The site posed a mixed chemical problem: a largely helical surface on which glutamates, costly to shield from water without polar partners, lay beside a small patch of proline, valine and tyrosine side chains. The target was a DnaB-like helicase N-terminal domain-containing protein from Acetobacteraceae, and the binder was a nanobody. All structures and effects described here were computed predictions, and no binding was measured.

Target sequence: MSDSGPNRVEQAILGALLMDNRRYPVIEQIITPDHFASRPHRKLYEMIAQCIENGRLADPVTLWRELTSTGILDEYGGPKYMAELIKALPACTPS

Starting nanobody sequence: QLQLVESGGGLVQPGGSLRLSCEASGFTFSSYAMYWYRQAPGKQRELVAFITNGGLIYYADSVKGRFTISRDNAKNTVYLQMNSLRPEDTAIYYCAKRYRRGSTSETYWGKGTPVTVSS

Predicted structure:
């Protein structure tokens, strides 16, 4: 799957959030939804942000039903795209 | 009406401890993540700690191991226990919550409670 620079950065941000919601308060200080060039990525970010700010866990399991019903990720293959976001991350060692 | 009222700030010597409290009213406290920020003179407001109702906790690297965030939903209160205080912890400390509608997010700030770490 080929990529462009903005989409690759957006994928890394979303994958990091889905992997560890603790990154959200740091990321939100830097990024707003308007910074996403991909509209499906923007909508996914908004959904993640809403979930976390409402005190709920945001991960592929908790988001699946809403993503399926809204069709936000359909052009990327549906909710299973979240697994691609997580797999695309570099090895997640703190070093 | 929504209110966030911080207390517990003051003057303390380096190495000392303080416990900040933030009492919330005017919203369903247990439905929201709660934040602590701080702002030193001439600097940008920075995130210190974050806690959700489900127990997800974040600390800024500068305070990790020294500060502990907790909440008591029965008292509508979030706490910040600050140990091993350093002069660089001097700031006004703010309690906050966020409310998001789609792409728009608003932050509601408390009044702030000043903390000074000095001999």
């Amino acid at each position: 799957m080929s990529d462009s620079g903005p989409n690759r950065v957006e994928q890394a941000i979303l994958g990091a959030l889905l992997m560890d919601n603790r990154r959200y308060p740091v990321i939100e200080q830097i990024i707003t939804p308007d910074h996403f060039a991909s509209r499906p990525h923007r909508k996914l970010y908004e959904m993640i942000a809403q979930c976390i700010e409402n005190g709920r866990l945001a991960d592929p399991v908790t988001l699946w039903r809403e993503l399926t019903s809204t069709g936000i990720l359909d052009e990327y293959g549906g909710p299973k795209y979240m697994a691609e976001l997580i797999k695309a991350l570099p090895a997640c060692t703190p070093s | 009406q929504l209110q966030l009222v911080e207390s517990g700030g003051g003057l303390v010597q380096p190495g000392g401890s303080l416990r900040l409290s933030c009492e919330a009213s005017g919203f369903t406290f247990s439905s929201y993540a709660m934040y602590w920020y701080r702002q030193a003179p001439g600097k940008q407001r920075e995130l210190v700690a974050f806690i959700t109702n489900g127990g997800l906790i974040y600390y800024a690297d500068s305070v990790k191991g020294r500060f502990t965030i907790s909440r008591d939903n029965a008292k509508n209160t979030v706490y910040l226990q600050m140990n091993s205080l350093r002069p660089e912890d001097t700031a006004i400390y703010y309690c906050a919550k966020r409310y998001r509608r789609g792409s728009t997010s608003e932050t509601y700030w408390g009044k702030g409670t000043p903390v000074t770490v000095s001999s």

Residues were numbered sequentially along each chain, without an antibody numbering scheme. Every edit was made in the binder, and each trial was compared with the running best, initially the starting design.

## Trial 1: Y32L

Y32L left predicted binding about the same and was not kept. In CDR1, the tyrosine had only grazed target E53 and N54, and leucine still brushed E53. Binder R98 and S105 lost contacts with that glutamate at no evident cost.

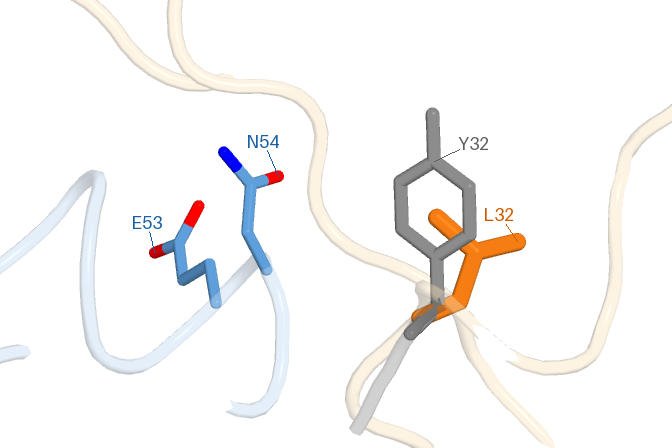
Y32L near target E53 and N54, with the old side chain in gray, the new one in orange and target residues in blue. In every panel, a dashed line is a polar contact in that particular model; the text counts only contacts that most of the models share.

## Trial 2: T52N and R100K

Together, T52N and R100K were predicted to strengthen binding, and both entered the running best. In CDR2, asparagine kept threonine's packing against target G55 and added a hydrogen bond to the backbone of target I52. In CDR3, lysine formed a salt bridge with target E28, whereas arginine had paired with target E53 and hydrogen-bonded to target Y24. Binder Y35 gained contacts with target E53, while binder S103 and S105 each lost an interaction. This trial alone could not apportion the credit.

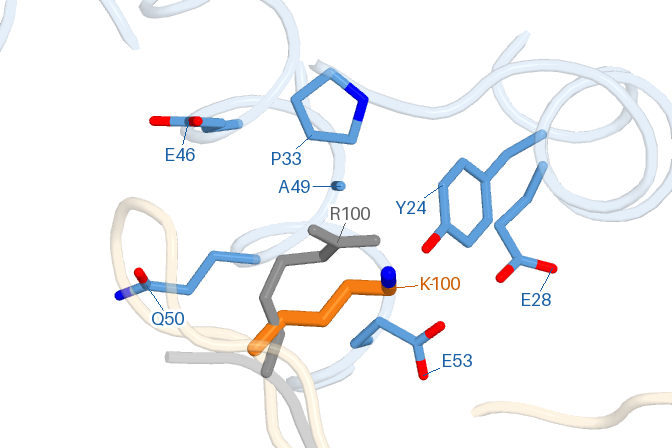
R100K among target residues including Y24, E28, A49 and E53.

## Trial 3: N52R

N52R was expected to reduce affinity sharply and was discarded. The asparagine had bonded to the backbone of target I52, but with arginine the nanobody could not be placed reliably. A long, charged side chain may not have fitted so close to the target main chain.

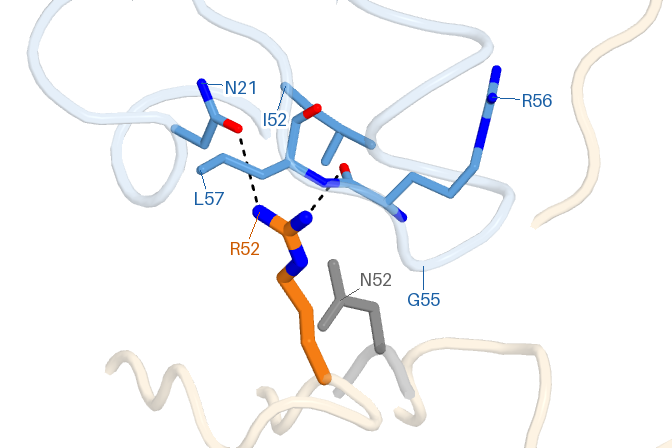
N52R with target N21, I52, G55, R56 and L57.

## Trial 4: G54S

The predicted effect of G54S was strongly negative, so glycine stayed. This CDR2 residue had made only glancing contact with target G55, yet the serine variant had no dependable binding mode. The loop may have needed glycine's small size or its access to unusual backbone angles.

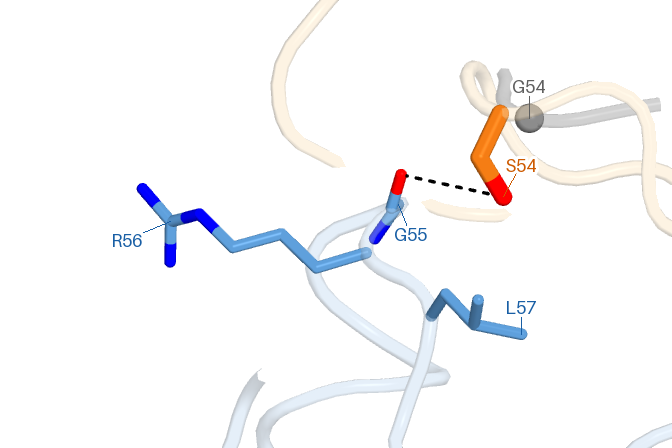
G54S beside target G55, R56 and L57.

## Trial 5: Y58G

With Y58G, the nanobody was predicted to bind far more weakly, and the edit was dropped. The CDR2 tyrosine had rested on target P25 and V26, and without it no convincing complex emerged. Covering this nonpolar patch probably helped anchor the binder.

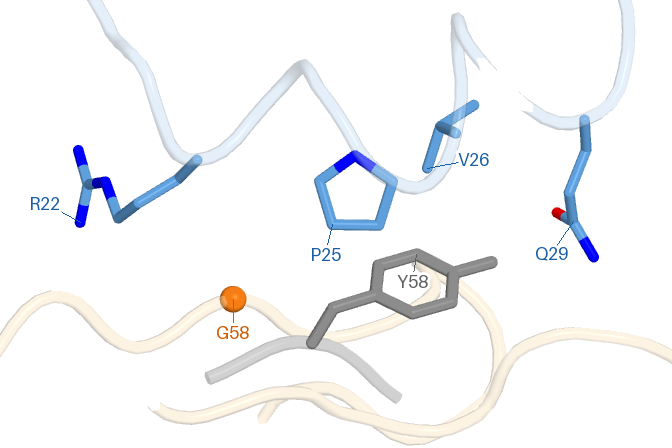
Y58G with target R22, P25, V26 and Q29.

## Trial 6: G54Y

G54Y was expected to hurt binding severely and was rejected. Glycine's light contact with target G55 again gave way to an uncertain placement. Since a small and a large side chain both fared badly, the position seemed to call for glycine itself.

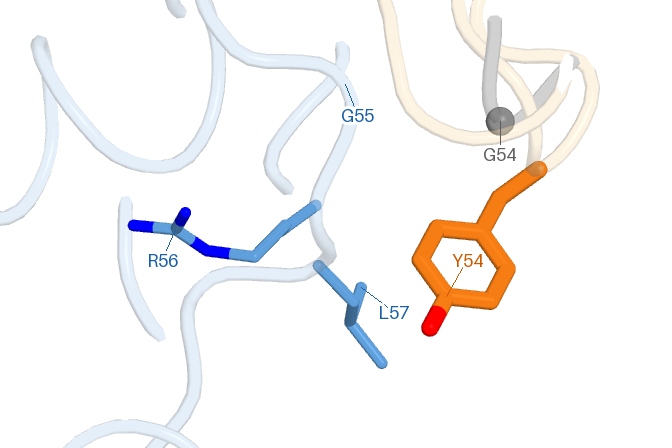
G54Y beside target G55, R56 and L57.

## Trial 7: S31Y and F50V

The combination of S31Y and F50V was predicted to weaken binding greatly, and neither edit was kept. Binder S31 in CDR1 had skimmed target E53, N54 and G55, while binder F50 in CDR2 had lain against target P25. The variant had no reliable position on the target. Lost aromatic packing, added bulk at the rim or both could have been responsible.

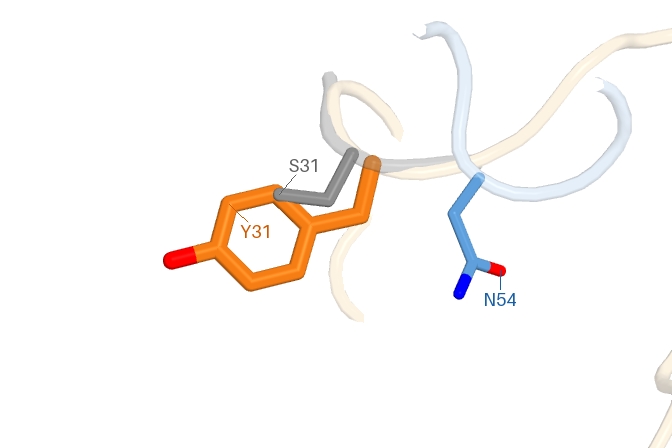
S31Y near target N54.

## Trial 8: K100R

K100R was expected to enhance affinity and was carried forward. Like lysine, arginine paired with target E28 and packed against target A49 and E53, but it added a salt bridge to E53 and a hydrogen bond to target Y24. Its broad guanidinium group probably suited this cluster of acceptors better than a single amine. Binder Y35 also gained contacts with target E28, and binder Y37 bonded to target Q29. The running best now differed from the start only by T52N, which isolated that edit as favorable.

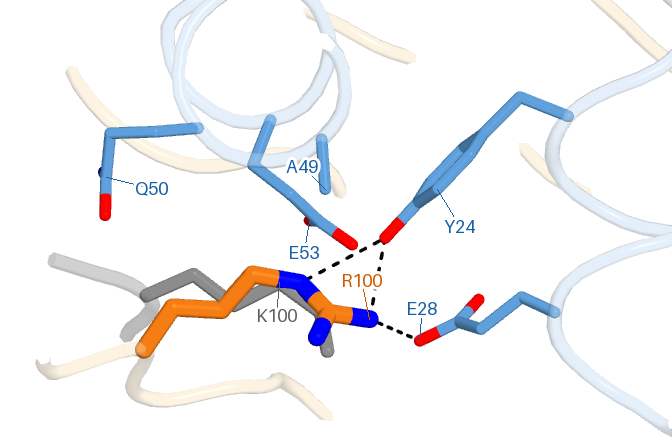
K100R with target Y24, E28, A49, Q50 and E53.

## Trial 9: Y35F

Y35F had a negative predicted effect and was set aside. The CDR1 tyrosine had hydrogen-bonded to target E28 and E53, whereas phenylalanine, lacking the hydroxyl, scarcely reached either. Binder R100 also lost its salt bridge to target E28, and a hydrogen bond to target Q29 passed from binder Y37 to the backbone of binder L47. A bare ring appeared to be a poor neighbor for the two carboxylates.

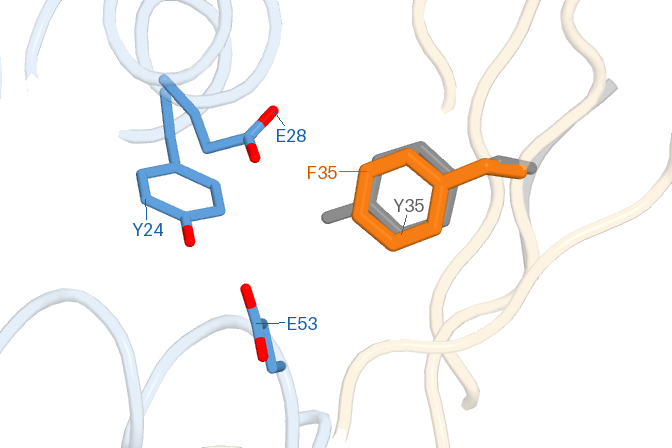
Y35F with target Y24, E28 and E53.

## Trial 10: A33N

A33N was predicted to weaken binding drastically and was not adopted. The CDR1 alanine had sat against target E53, with a hydrogen bond joining their backbones, and the variant yielded no trustworthy complex. Such a close approach of the main chains probably left little room for a larger side chain.

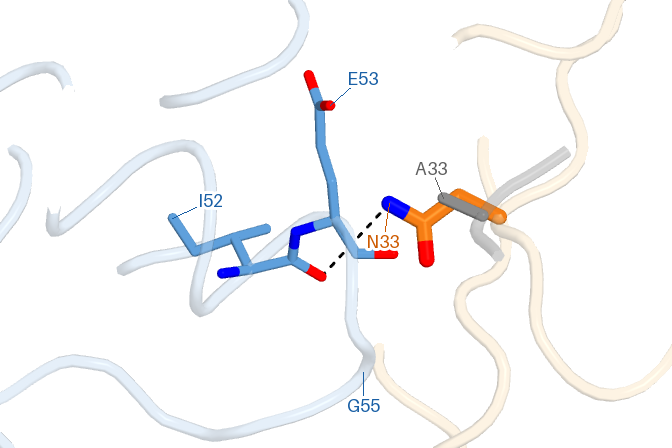
A33N beside target I52, E53 and G55.

## Trial 11: N52F

The N52F variant was predicted to bind much more weakly and was discarded. Phenylalanine packed against target N21 and I52 but could not replace the hydrogen bond to the I52 backbone. The nanobody shifted, breaking the bonds from binder A33 to target E53 and from binder Y35 to target E28. New contacts made by CDR3 evidently did not compensate.

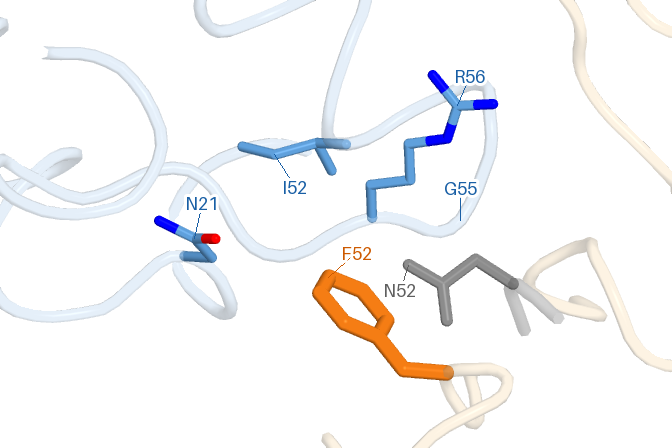
N52F with target N21, I52, G55 and R56.

## Trial 12: I57T and Y99D

The joint predicted effect of I57T and Y99D was neutral, and the running best stood. Binder position 57 in CDR2 only grazed target R22 with either side chain, and position 99 in CDR3 had no consistent target contact before or after. The hydrogen bond from binder Y35 to target E53 disappeared without apparent penalty.

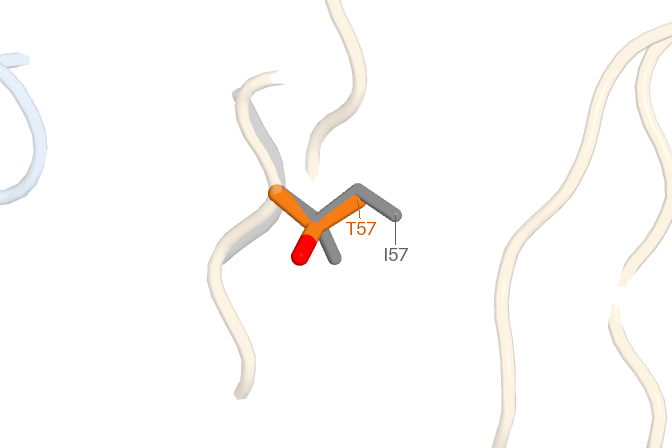
I57T, with no target residue near enough to be drawn.

## Trial 13: Y32G and R98K

Y32G with R98K was expected neither to help nor to hurt, and the pair was not retained. Binder position 32 remained at the fringe of target E53. In CDR3, lysine preserved the salt bridge to target E28 and packed against that residue instead of E53, suggesting that a positive charge could suffice here. Bonds from binder Y35 to target E53 and from binder R100 to target E28 were lost, so neither seemed indispensable.

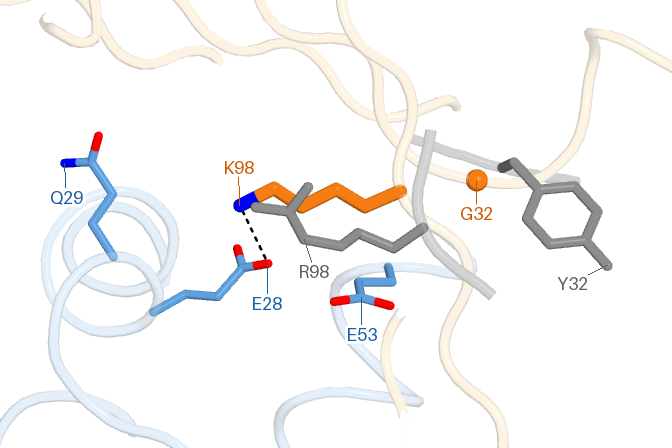
R98K and Y32G with target E28, Q29 and E53.

## Trial 14: Y58W

With Y58W, the nanobody was predicted to bind more tightly, and this variant became the running best. Tryptophan lay on target P25 and V26 as tyrosine had, while binder Y37 lost its hydrogen bond to target Q29. The larger ring may have covered the nonpolar patch more fully, consistent with the poor result for glycine.

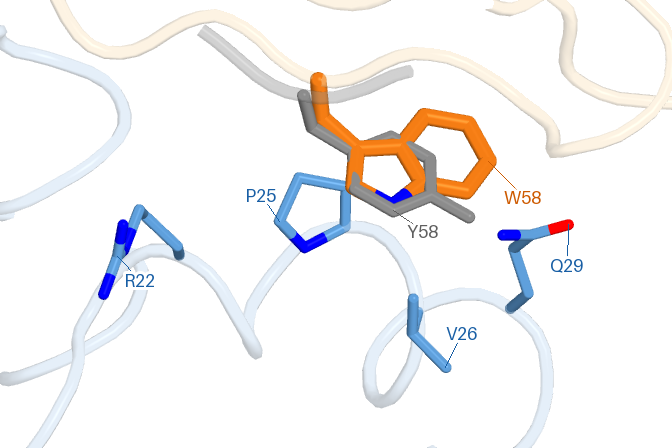
Y58W with target R22, P25, V26 and Q29.

## Trial 15: S31H

Predicted affinity was essentially unchanged by S31H, which was not kept. Histidine, like serine, made only marginal contact with target E53 and N54, although binder F50 lost its packing against target Y24. This tolerance of a ring hinted that F50V had been the damaging edit in trial 7, without establishing it.

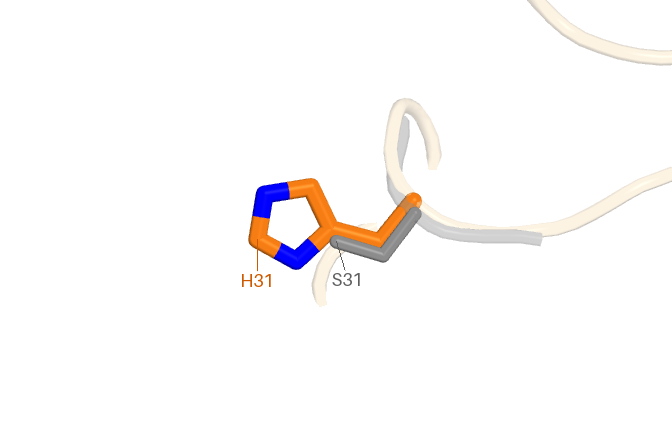
S31H, with no target residue close enough to be shown.

## Trial 16: N52T

N52T was expected to reduce affinity greatly, so asparagine stayed. Threonine still touched target G55 but made no hydrogen bond to the backbone of target I52. Binder Y35 lost its bonds to target E28 and E53, although binder S105 gained one to the latter. The asparagine may therefore have helped seat the neighboring interface as well.

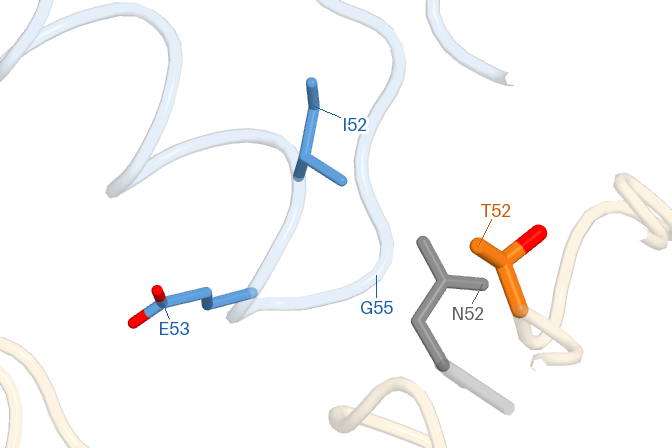
N52T beside target I52, E53 and G55.

## Trial 17: N52T and L56I

Pairing N52T with L56I had a strongly negative predicted effect, and both were dropped. In CDR2, isoleucine met target N21 and R22 just as leucine had. Threonine again lacked the bond to target I52, and binder Y35 and L47 lost contacts while binder F50 and R98 gained some packing. Because N52T alone had fared similarly, it was the likelier cause, and L56I offered no evident rescue.

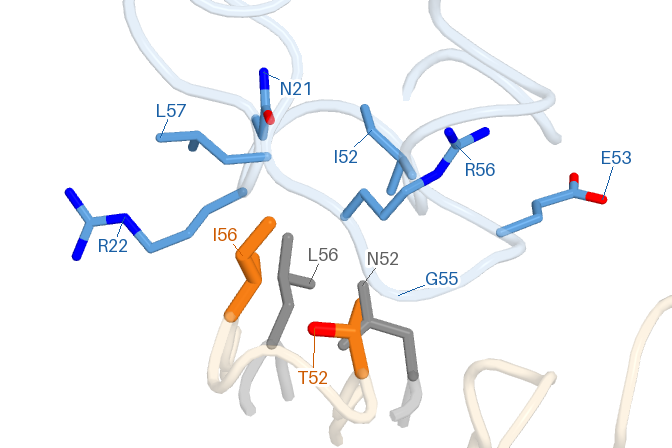
L56I and N52T among target residues including N21, R22, I52 and G55.

## Trial 18: N52G

N52G was predicted to weaken binding substantially and was rejected. Glycine gave up the bond to target I52 and most of the contact with target G55, and binder Y35 lost its bonds to both glutamates. New hydrogen bonds from binder N53 to the backbone of target G55 did not make up the difference. With arginine, phenylalanine, threonine and glycine all disfavored, the length and amide group of asparagine seemed to matter specifically.

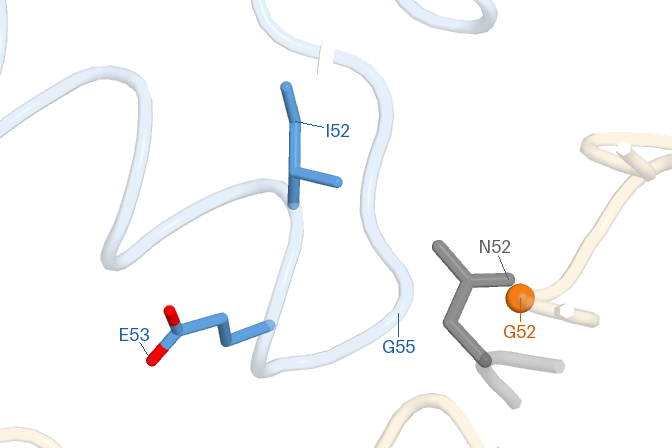
N52G beside target I52, E53 and G55.

## Trial 19: N53G and G102A

N53G and G102A together were expected to hurt binding and were not carried forward. Before and after, binder position 53 in CDR2 only brushed target G55, as position 102 in CDR3 did target E46. Binder S103 lost its backbone hydrogen bond to target E46, while binder R98 gained packing against target E28. Contacts at the edited positions did not explain the result, and neither edit could be singled out.

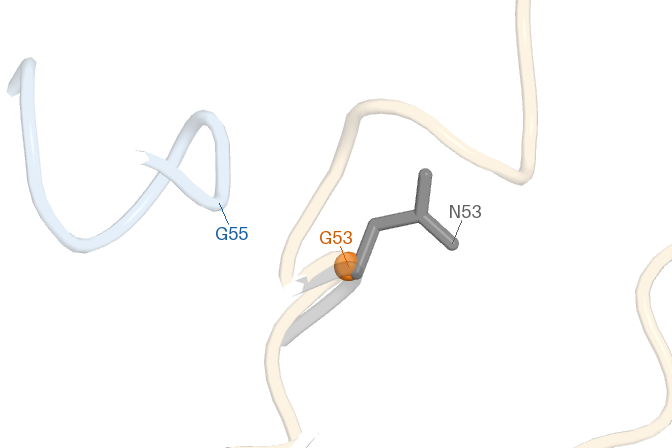
N53G near target G55.

## Overall design and target preferences

The best design overall came from trial 14 and differed from the start by T52N and Y58W. It was predicted to bind much more tightly than the starting nanobody, with moderate confidence in the modelled interface.

Final nanobody sequence: QLQLVESGGGLVQPGGSLRLSCEASGFTFSSYAMYWYRQAPGKQRELVAFINNGGLIWYADSVKGRFTISRDNAKNTVYLQMNSLRPEDTAIYYCAKRYRRGSTSETYWGKGTPVTVSS

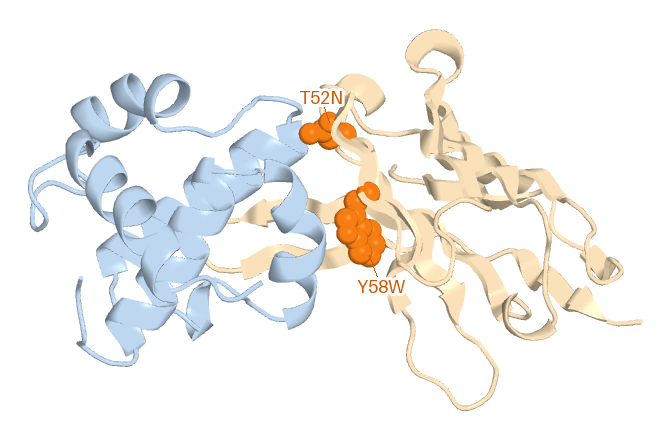
The whole final complex, with the target in pale blue, the binder in pale orange and the side chains changed by T52N and Y58W as orange spheres.

The predictions favored a binder that met three kinds of surface. At the acidic pair, target E28 and E53, they favored the hydroxyl of binder Y35 and arginine over lysine at position 100, with either cation tolerated at position 98. On the nonpolar patch around target P25 and V26, they favored a large aromatic residue at binder position 58, with tryptophan the best of those tried, and probably phenylalanine at position 50. Along the backbone of target I52 and E53, they favored asparagine at binder position 52 and the small alanine at position 33.

Peripheral binder positions 31, 32, 57 and 99 accepted some changes without predicted gain. The changes to avoid, according to the predictions, were replacing binder N52, adding a side chain at G54, enlarging A33, and removing either the hydroxyl of Y35 or the ring at position 58.